# Nanobody design review: a PAAR domain-containing protein

The surface this nanobody covers is mostly loop, with a short strand alongside. It offers hydrophobic side chains interspersed with exposed backbone, and belongs to a PAAR domain-containing protein from Cupriavidus basilensis. All structures here are modeled, and every effect on binding is predicted from them rather than measured.

Target: MFNKENYVNKSNVKQSYVVAFSGARTAKGGEILTGTSELSIDGHVGLRVGDIATYPDGRSAEIISGAGNAVCFDGVPMAIVGSVLSNGDTIVSSSTSLFTFNEIEGAPIPGLLEPGYRFFAVNGVQN

Starting nanobody: QVQLVESGGGLVQAGGSLRLSCAASGFISDIFGDHWYRQAPGKEREWVAAIEYTNGATHYADSVKGRFTISRDNAKNTVYLQMNSLKPEDTAVYYCNVITKIGGGSLKQYWGQGTQVTVSS

Here is the predicted structure of the unmutated complex.
Amino acid sequence: MFNKENYVNKSNVKQSYVVAFSGARTAKGGEILTGTSELSIDGHVGLRVGDIATYPDGRSAEIISGAGNAVCFDGVPMAIVGSVLSNGDTIVSSSTSLFTFNEIEGAPIPGLLEPGYRFFAVNGVQN
Amino acid sequence: QVQLVESGGGLVQAGGSLRLSCAASGFISDIFGDHWYRQAPGKEREWVAAIEYTNGATHYADSVKGRFTISRDNAKNTVYLQMNSLKPEDTAVYYCNVITKIGGGSLKQYWGQGTQVTVSS
């Protein structure tokens, strides 16, 4: 008897991605302290495209790329380790690594890490 | 709607064991994580254990490592928490939690109502 994880994860996974949660840190010293997804693991909130990194000098930057169509909240892609910010920074770590998803060889994820990509909404405009 | 029902709680003496179950029912597309949390009286809810669906990896809070084991039966849509070598400080209401993909690919998080575990000395 196969379970879904053993069949998919073992035979043809191209890459795994970690969804980023509040407390995530960026390469240029930013931190994303709050998120808008309303999903939580151990007190940390899942981050989405559009959530804000803050810096010690008072600057801020917006997360502009994420999981594409793989996982979203309310039509907006989740942010991941590797997401790009509006100032050219990138997310390098999450407060938890307990939420992951896989990219499968030969089955590309639309919008993955594409700046400005938004999940296609019914009756809406895709960004 | 997804419903989560915990069971298996009760009163047990220190050093004893319990096995908690969390059965999920309703329309479930994909599950991206099963977690157990607990809340002792007067304290904040704390994370206890998780099992990842992408690779089956298990994770535990330091306070329970080596004593608790999380597992999942995909055919039954049920997650388990085997609790061994129980201590009075394990006394709490235990909650299961899932994050799942629903129609349209959007994520949603569901909580069970909890099951009481009481460990007497």

Numbering is sequential along each chain and follows no antibody scheme. At the start, the binder's CDR3 lies against target residues L39 to I41 and A70 to D74, while binder H35, W47 and H59 gather around target L98. Each candidate mutates the baseline, the best design so far, and is compared with it.

## 1. E52Q and S106N

Binder E52, in CDR2, only grazes target L98 and T100, while S106, in CDR3, hydrogen-bonds to the backbone of target D74. The variant is predicted to bind more avidly and becomes the baseline.

Q52 rests against L98 and hydrogen-bonds to the backbone of target S97, and N106 bonds to the backbone of both D74 and G75. The pose shifts, and binder G105 pairs its backbone with target C72. Amides can donate hydrogen bonds to exposed carbonyls, which may explain the gain, though neither mutation is tested alone.

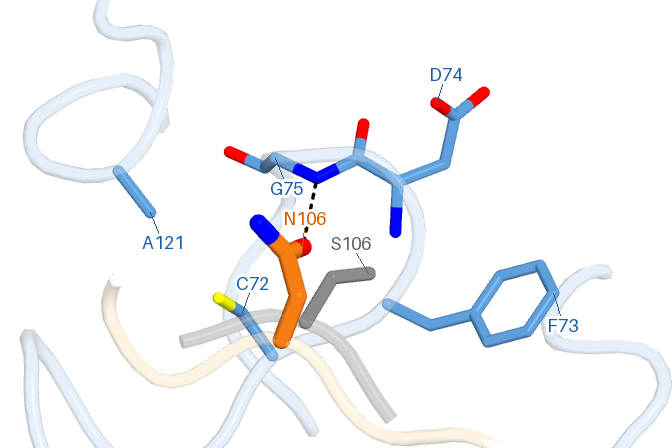
S106N near target C72, F73, D74 and G75, with the old side chain gray, the new one orange and target residues blue. The close-ups each come from a single predicted structure, whose polar contacts are dashed; some don't hold up in repeat predictions, and the text doesn't count them.

## 2. D34N and T54I

Binder D34, in CDR1, has no steady target contact. T54, in CDR2, now hydrogen-bonds to target T100 and lies against the strand from T100 to N102. The models suggest this pair may well bind less tightly, so the baseline stays.

N34 also makes no lasting contact, and I54 merely brushes the strand in a shifted pose. Isoleucine lacks threonine's hydroxyl, so the lost bond to T100 is a plausible cause.

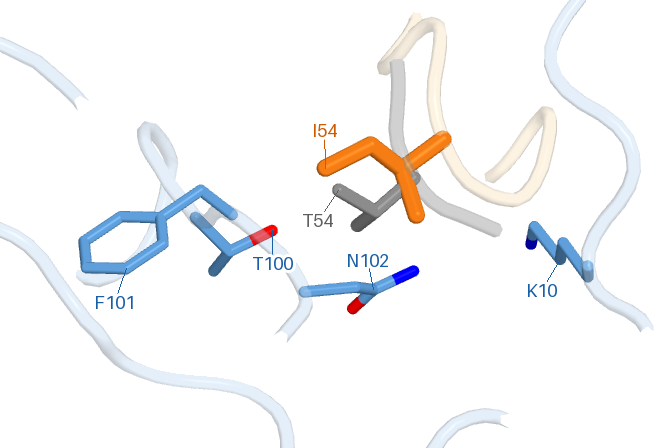
T54I beside target T100, F101 and N102.

## 3. G26I and N55R

Neither binder G26, in CDR1, nor N55, in CDR2, touches the target consistently. With both mutated, predicted binding worsens sharply, and the candidate is dropped.

The new side chains find no steady partners either, so contacts do not explain the loss.

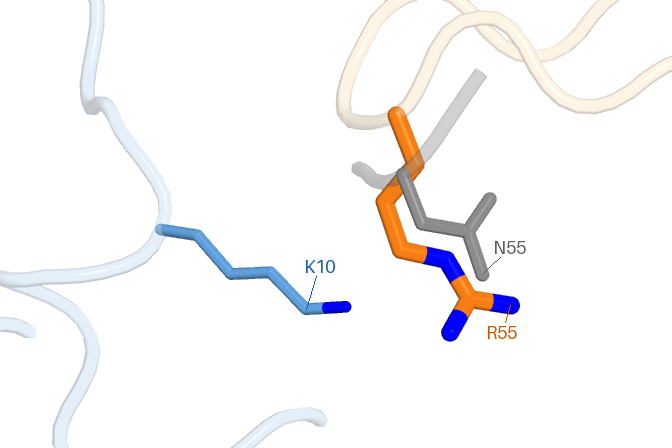
N55R with target K10.

## 4. T54S and L107I

Binder T54 holds the T100 strand. L107, in CDR3, nestles among target L39, V71, C72, M78 and F99 and pairs its backbone with C72. This variant is expected to bind less avidly than the baseline and is set aside.

S54 keeps the bond to T100 but gives up threonine's packing. I107 retains the backbone pairing but loses its packing against C72 and M78. The pose moves, bringing binder I99 against target L39. Thinner packing at either mutated site could be responsible.

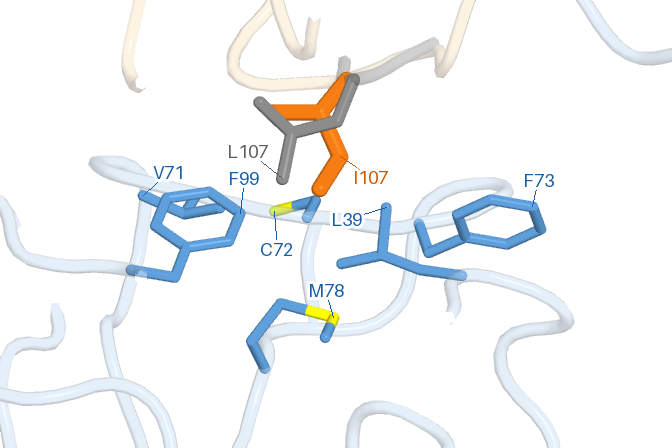
L107I among target L39, V71, C72, M78 and F99.

## 5. I28Y and K108R

Binder I28, in CDR1, lacks a steady contact, and K108, in CDR3, just skims target L39. In the models, the variant binds about as tightly as the baseline, which stays.

Y28 grazes target M1 and N3, R108 still skims L39, and a shift in pose sets binder Y53 against target Y7. These peripheral contacts appear to add little.

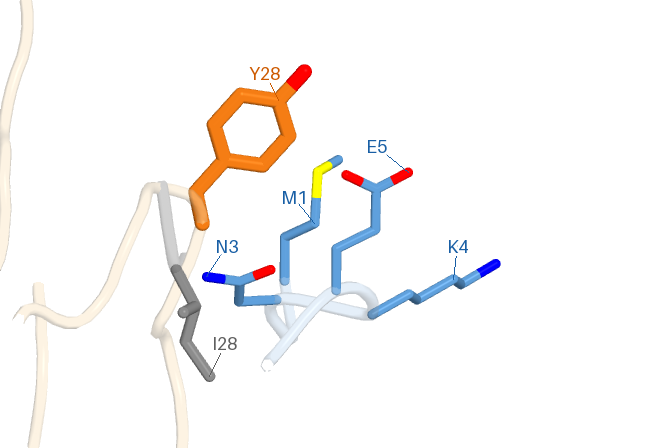
I28Y near target M1 and N3.

## 6. Y53H and N55G

In CDR2, binder Y53 leans on target V8, while N55 has no regular partner. Predicted binding worsens, and neither mutation is kept.

H53 and G55 both lack steady contacts. Losing the aromatic packing on V8 may matter. However, both candidates that replace N55 fare worse, so it might help shape the loop.

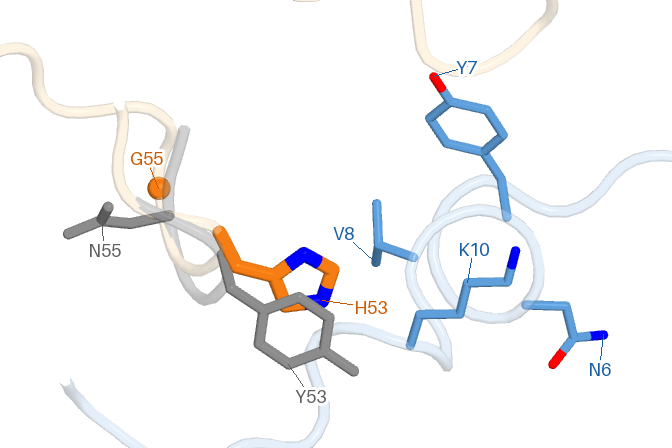
Y53H and N55G near target Y7, V8 and K10.

## 7. G105P and L107V

Binder G105 and L107 both pair their backbones with target C72, and L107 also fills the hydrophobic patch around L39 and V71. The variant is predicted to bind more avidly and becomes the new baseline.

Both backbone pairings survive, and the proline ring adds packing against target N69 and C72. The smaller V107 packs only against L39 and V71, and binder Q52 slips off target L98 as the pose shifts. Proline may stiffen CDR3 in a shape suited to C72, although its contribution cannot be separated from valine's.

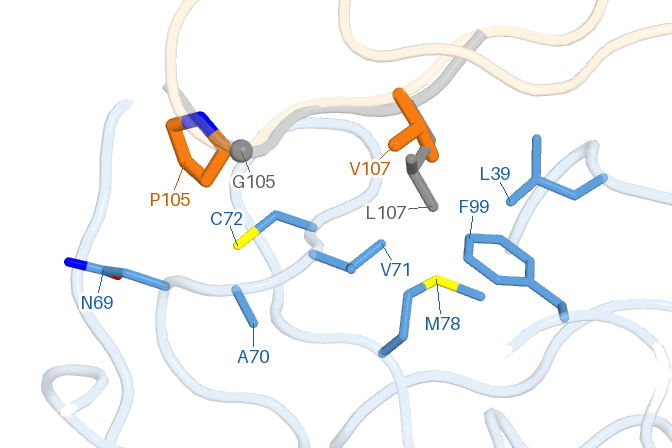
L107V and G105P with target L39, N69, V71 and C72.

## 8. F32L, G56D and V107I

Binder F32, in CDR1, covers target V71 and F99. G56, in CDR2, grazes target Y7, and V107 sits against L39 and V71. Together, these mutations leave modeled binding about where it was, and the baseline is unchanged.

L32 keeps only F99, D56 has no steady contact, and I107 trades L39 for M78 and F99. In the shifted pose, binder Q52 regains L98 and I99 reaches L39. Hydrophobic contacts seem to be redistributed without net benefit.

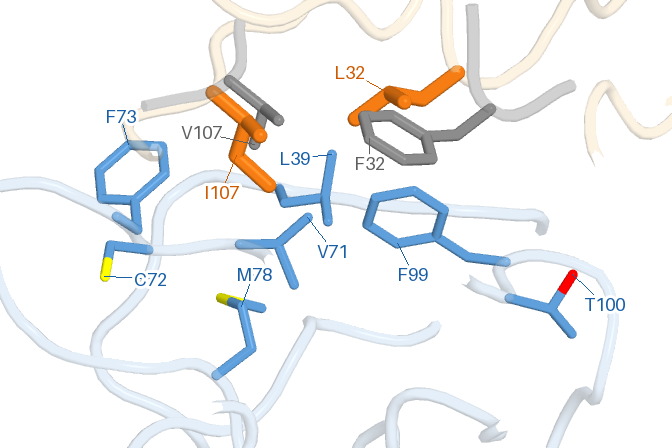
V107I and F32L around target L39, V71, M78 and F99.

## 9. H35K and K101M

Binder H35, in CDR1, lies against target I41 and L98, and K101, in CDR3, hydrogen-bonds to the backbone of target A70. Predicted binding falls steeply, so the candidate is discarded.

K35 retains only I41, and M101 hardly reaches A70. Binder F32 loses V71, although Q52 gains packing against L98 and Q109 against S40. Placing a charge beside hydrophobic residues and removing a hydrogen-bond donor could each be costly.

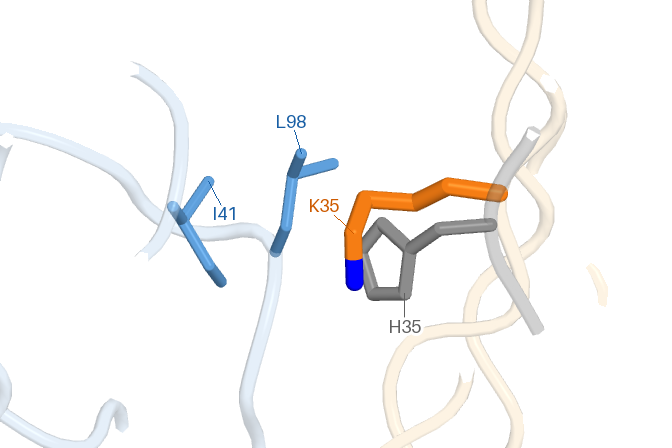
H35K beside target I41 and L98.

## 10. G33N, T54S and G56V

Binder G33, in CDR1, has no steady contact. T54 bonds to target T100 and rests on F101 and N102, while G56 skims Y7. This combination is expected to bind more avidly and takes over as the baseline.

N33 hydrogen-bonds to the backbone of target L98. S54 keeps the T100 bond and adds one from its backbone to N102, while V56 has no steady contact. Binder Q52 now bonds to T100 and packs against L98, which binder H35 and A50 release. The richer hydrogen bonding probably helps. T54S also appears in the weaker candidate 4, so its value may depend on the accompanying mutations.

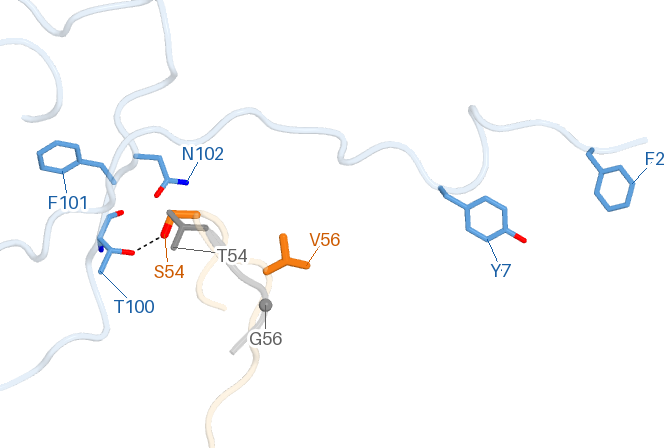
T54S and G56V with target Y7, T100, F101 and N102.

## 11. F32T, S54Y and I99T

Binder F32 covers target V71 and F99, S54 bonds to T100 and N102, and I99, in CDR3, lies against I41 and F99. The models predict far weaker binding, and the baseline stands.

No reliable bound arrangement emerges, so new contacts cannot be read. Plausibly, the threonines strip hydrophobic cover from target F99, while tyrosine may crowd the strand.

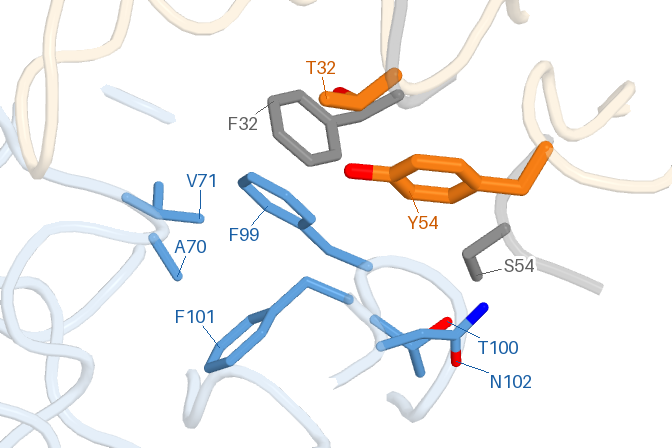
S54Y and F32T, overlaid on the earlier design's pose, with target V71, F99, T100 and N102.

## 12. G104W and V107T

Binder G104, in CDR3, has no steady contact, while V107 rests on target L39 and V71. Computed binding worsens greatly, and both mutations are dropped.

W104 lies against target N69 and F119. T107 keeps L39 and the backbone pairing and adds a hydrogen bond to the C72 backbone, but loses V71. Binder Q52 also gains a bond to the L98 backbone. Despite these additions, a hydroxyl may suit the hydrophobic patch poorly, or the loop may need glycine's flexibility.

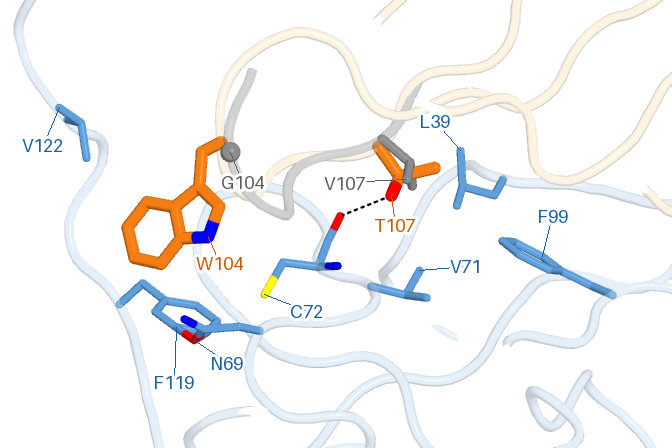
V107T and G104W with target L39, N69, V71, C72 and F119.

## 13. S54G and I99S

Binder S54 bonds to the target strand at T100 and N102, and I99 contacts target I41 and F99. The variant is expected to bind far less avidly and is not kept.

The models settle on no dependable pose. As in candidate 11, positions 54 and 99 change together, so the missing hydroxyl and the missing hydrophobic bulk are both suspects.

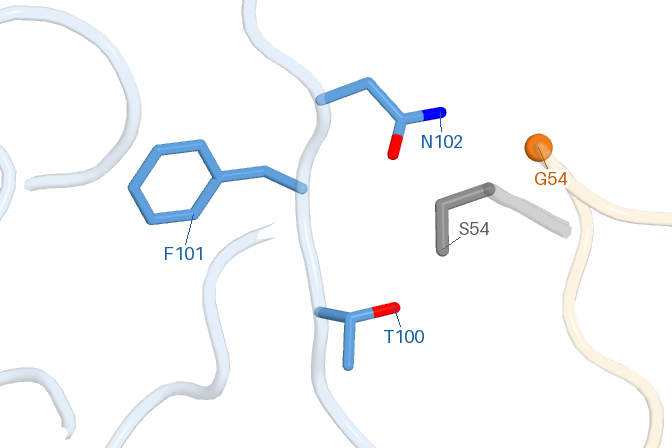
S54G, overlaid on the earlier design's pose, beside target T100, F101 and N102.

## 14. K108N and Q109S

Binder K108 skims target L39, while its CDR3 neighbor Q109 lies along L39 and S40 and hydrogen-bonds to the S40 backbone. The pair is predicted to bind much less tightly, leaving the baseline in place.

N108 grazes L39 and F73, and S109 only brushes L39. The pose shifts, and binder V107 loses L39 too. Serine is probably too short to reproduce glutamine's hold on this loop.

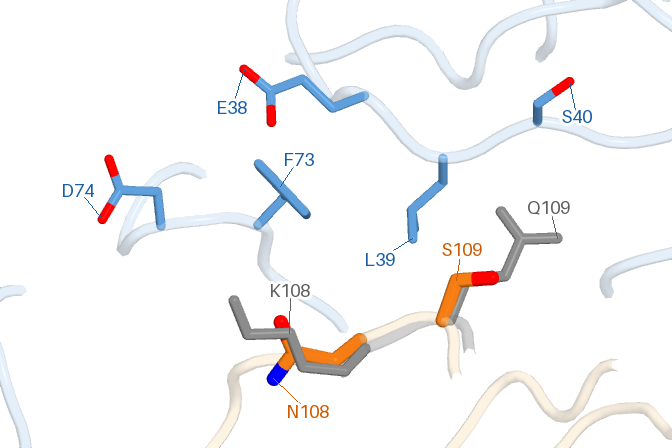
Q109S and K108N near target L39, S40 and F73.

## 15. S54N and G104I

Binder S54 hydrogen-bonds to target T100 and N102, whereas G104 has no steady partner. Predicted binding drops sharply, and the baseline is retained.

N54 only grazes the strand, and I104 scarcely reaches target F119. Binder A50 and Q52 gain contacts with L98, apparently without compensating. The lost strand bonds may explain the result, though both candidates that enlarge G104 fare much worse.

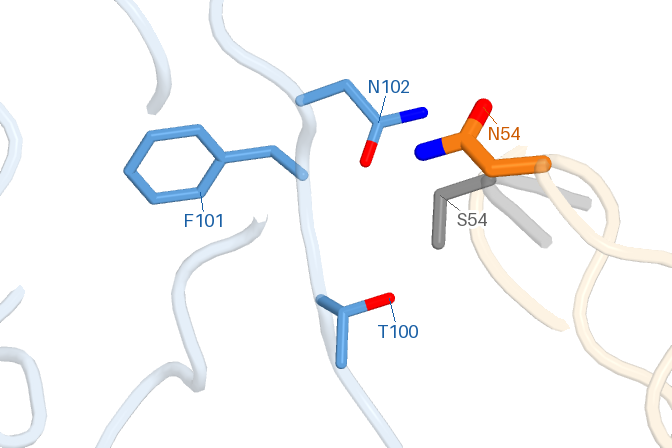
S54N beside target T100, F101 and N102.

## The resulting design

Candidate 10 is the best overall, carrying G33N, E52Q, T54S, G56V, G105P, S106N and L107V. It is predicted to bind far better than the starting nanobody, with a confidently modeled interface.

Final nanobody: QVQLVESGGGLVQAGGSLRLSCAASGFISDIFNDHWYRQAPGKEREWVAAIQYSNVATHYADSVKGRFTISRDNAKNTVYLQMNSLKPEDTAVYYCNVITKIGGPNVKQYWGQGTQVTVSS

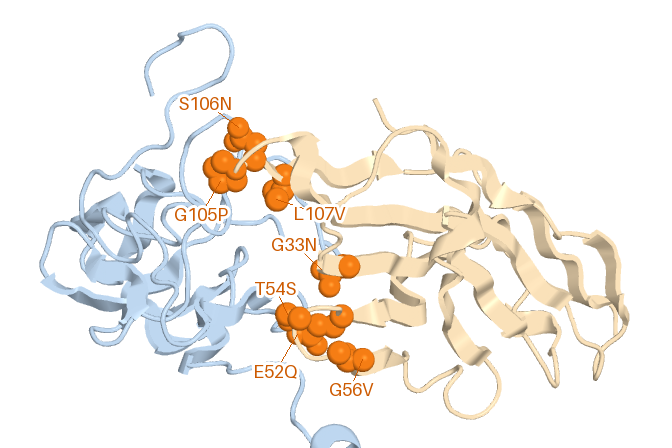
The final complex, with the target pale blue, the binder pale orange and side chains that differ from the start as orange spheres.

## What this target wants

The predictions favor hydrophobic cover over target L39, I41, V71 and F99, supplied by binder F32, I99 and V107. Leucine at 32 with isoleucine at 107 is tolerated. Binder H35 adds cover on I41, while W47, Q52 and H59 surround target L98.

Around this core, the models favor hydrogen bonds to exposed target backbone. Binder P105 and V107 pair with C72, and Y37 bonds to D42. Amides suit binder positions 33, 52, 106 and 109, reaching target L98, S97, D74 and G75, and S40, respectively. Position 54 appears to need a small hydroxyl side chain, serine or threonine, facing target T100.

Because mutations are tested in groups, the cautions are inferences. The predictions argue against small polar replacements at binder positions 32, 99 and 107, bulk at 104, a shorter side chain at 109, and removal of the small hydroxyl side chain at 54. They also favor leaving H35, Y53, N55 and K101 in place.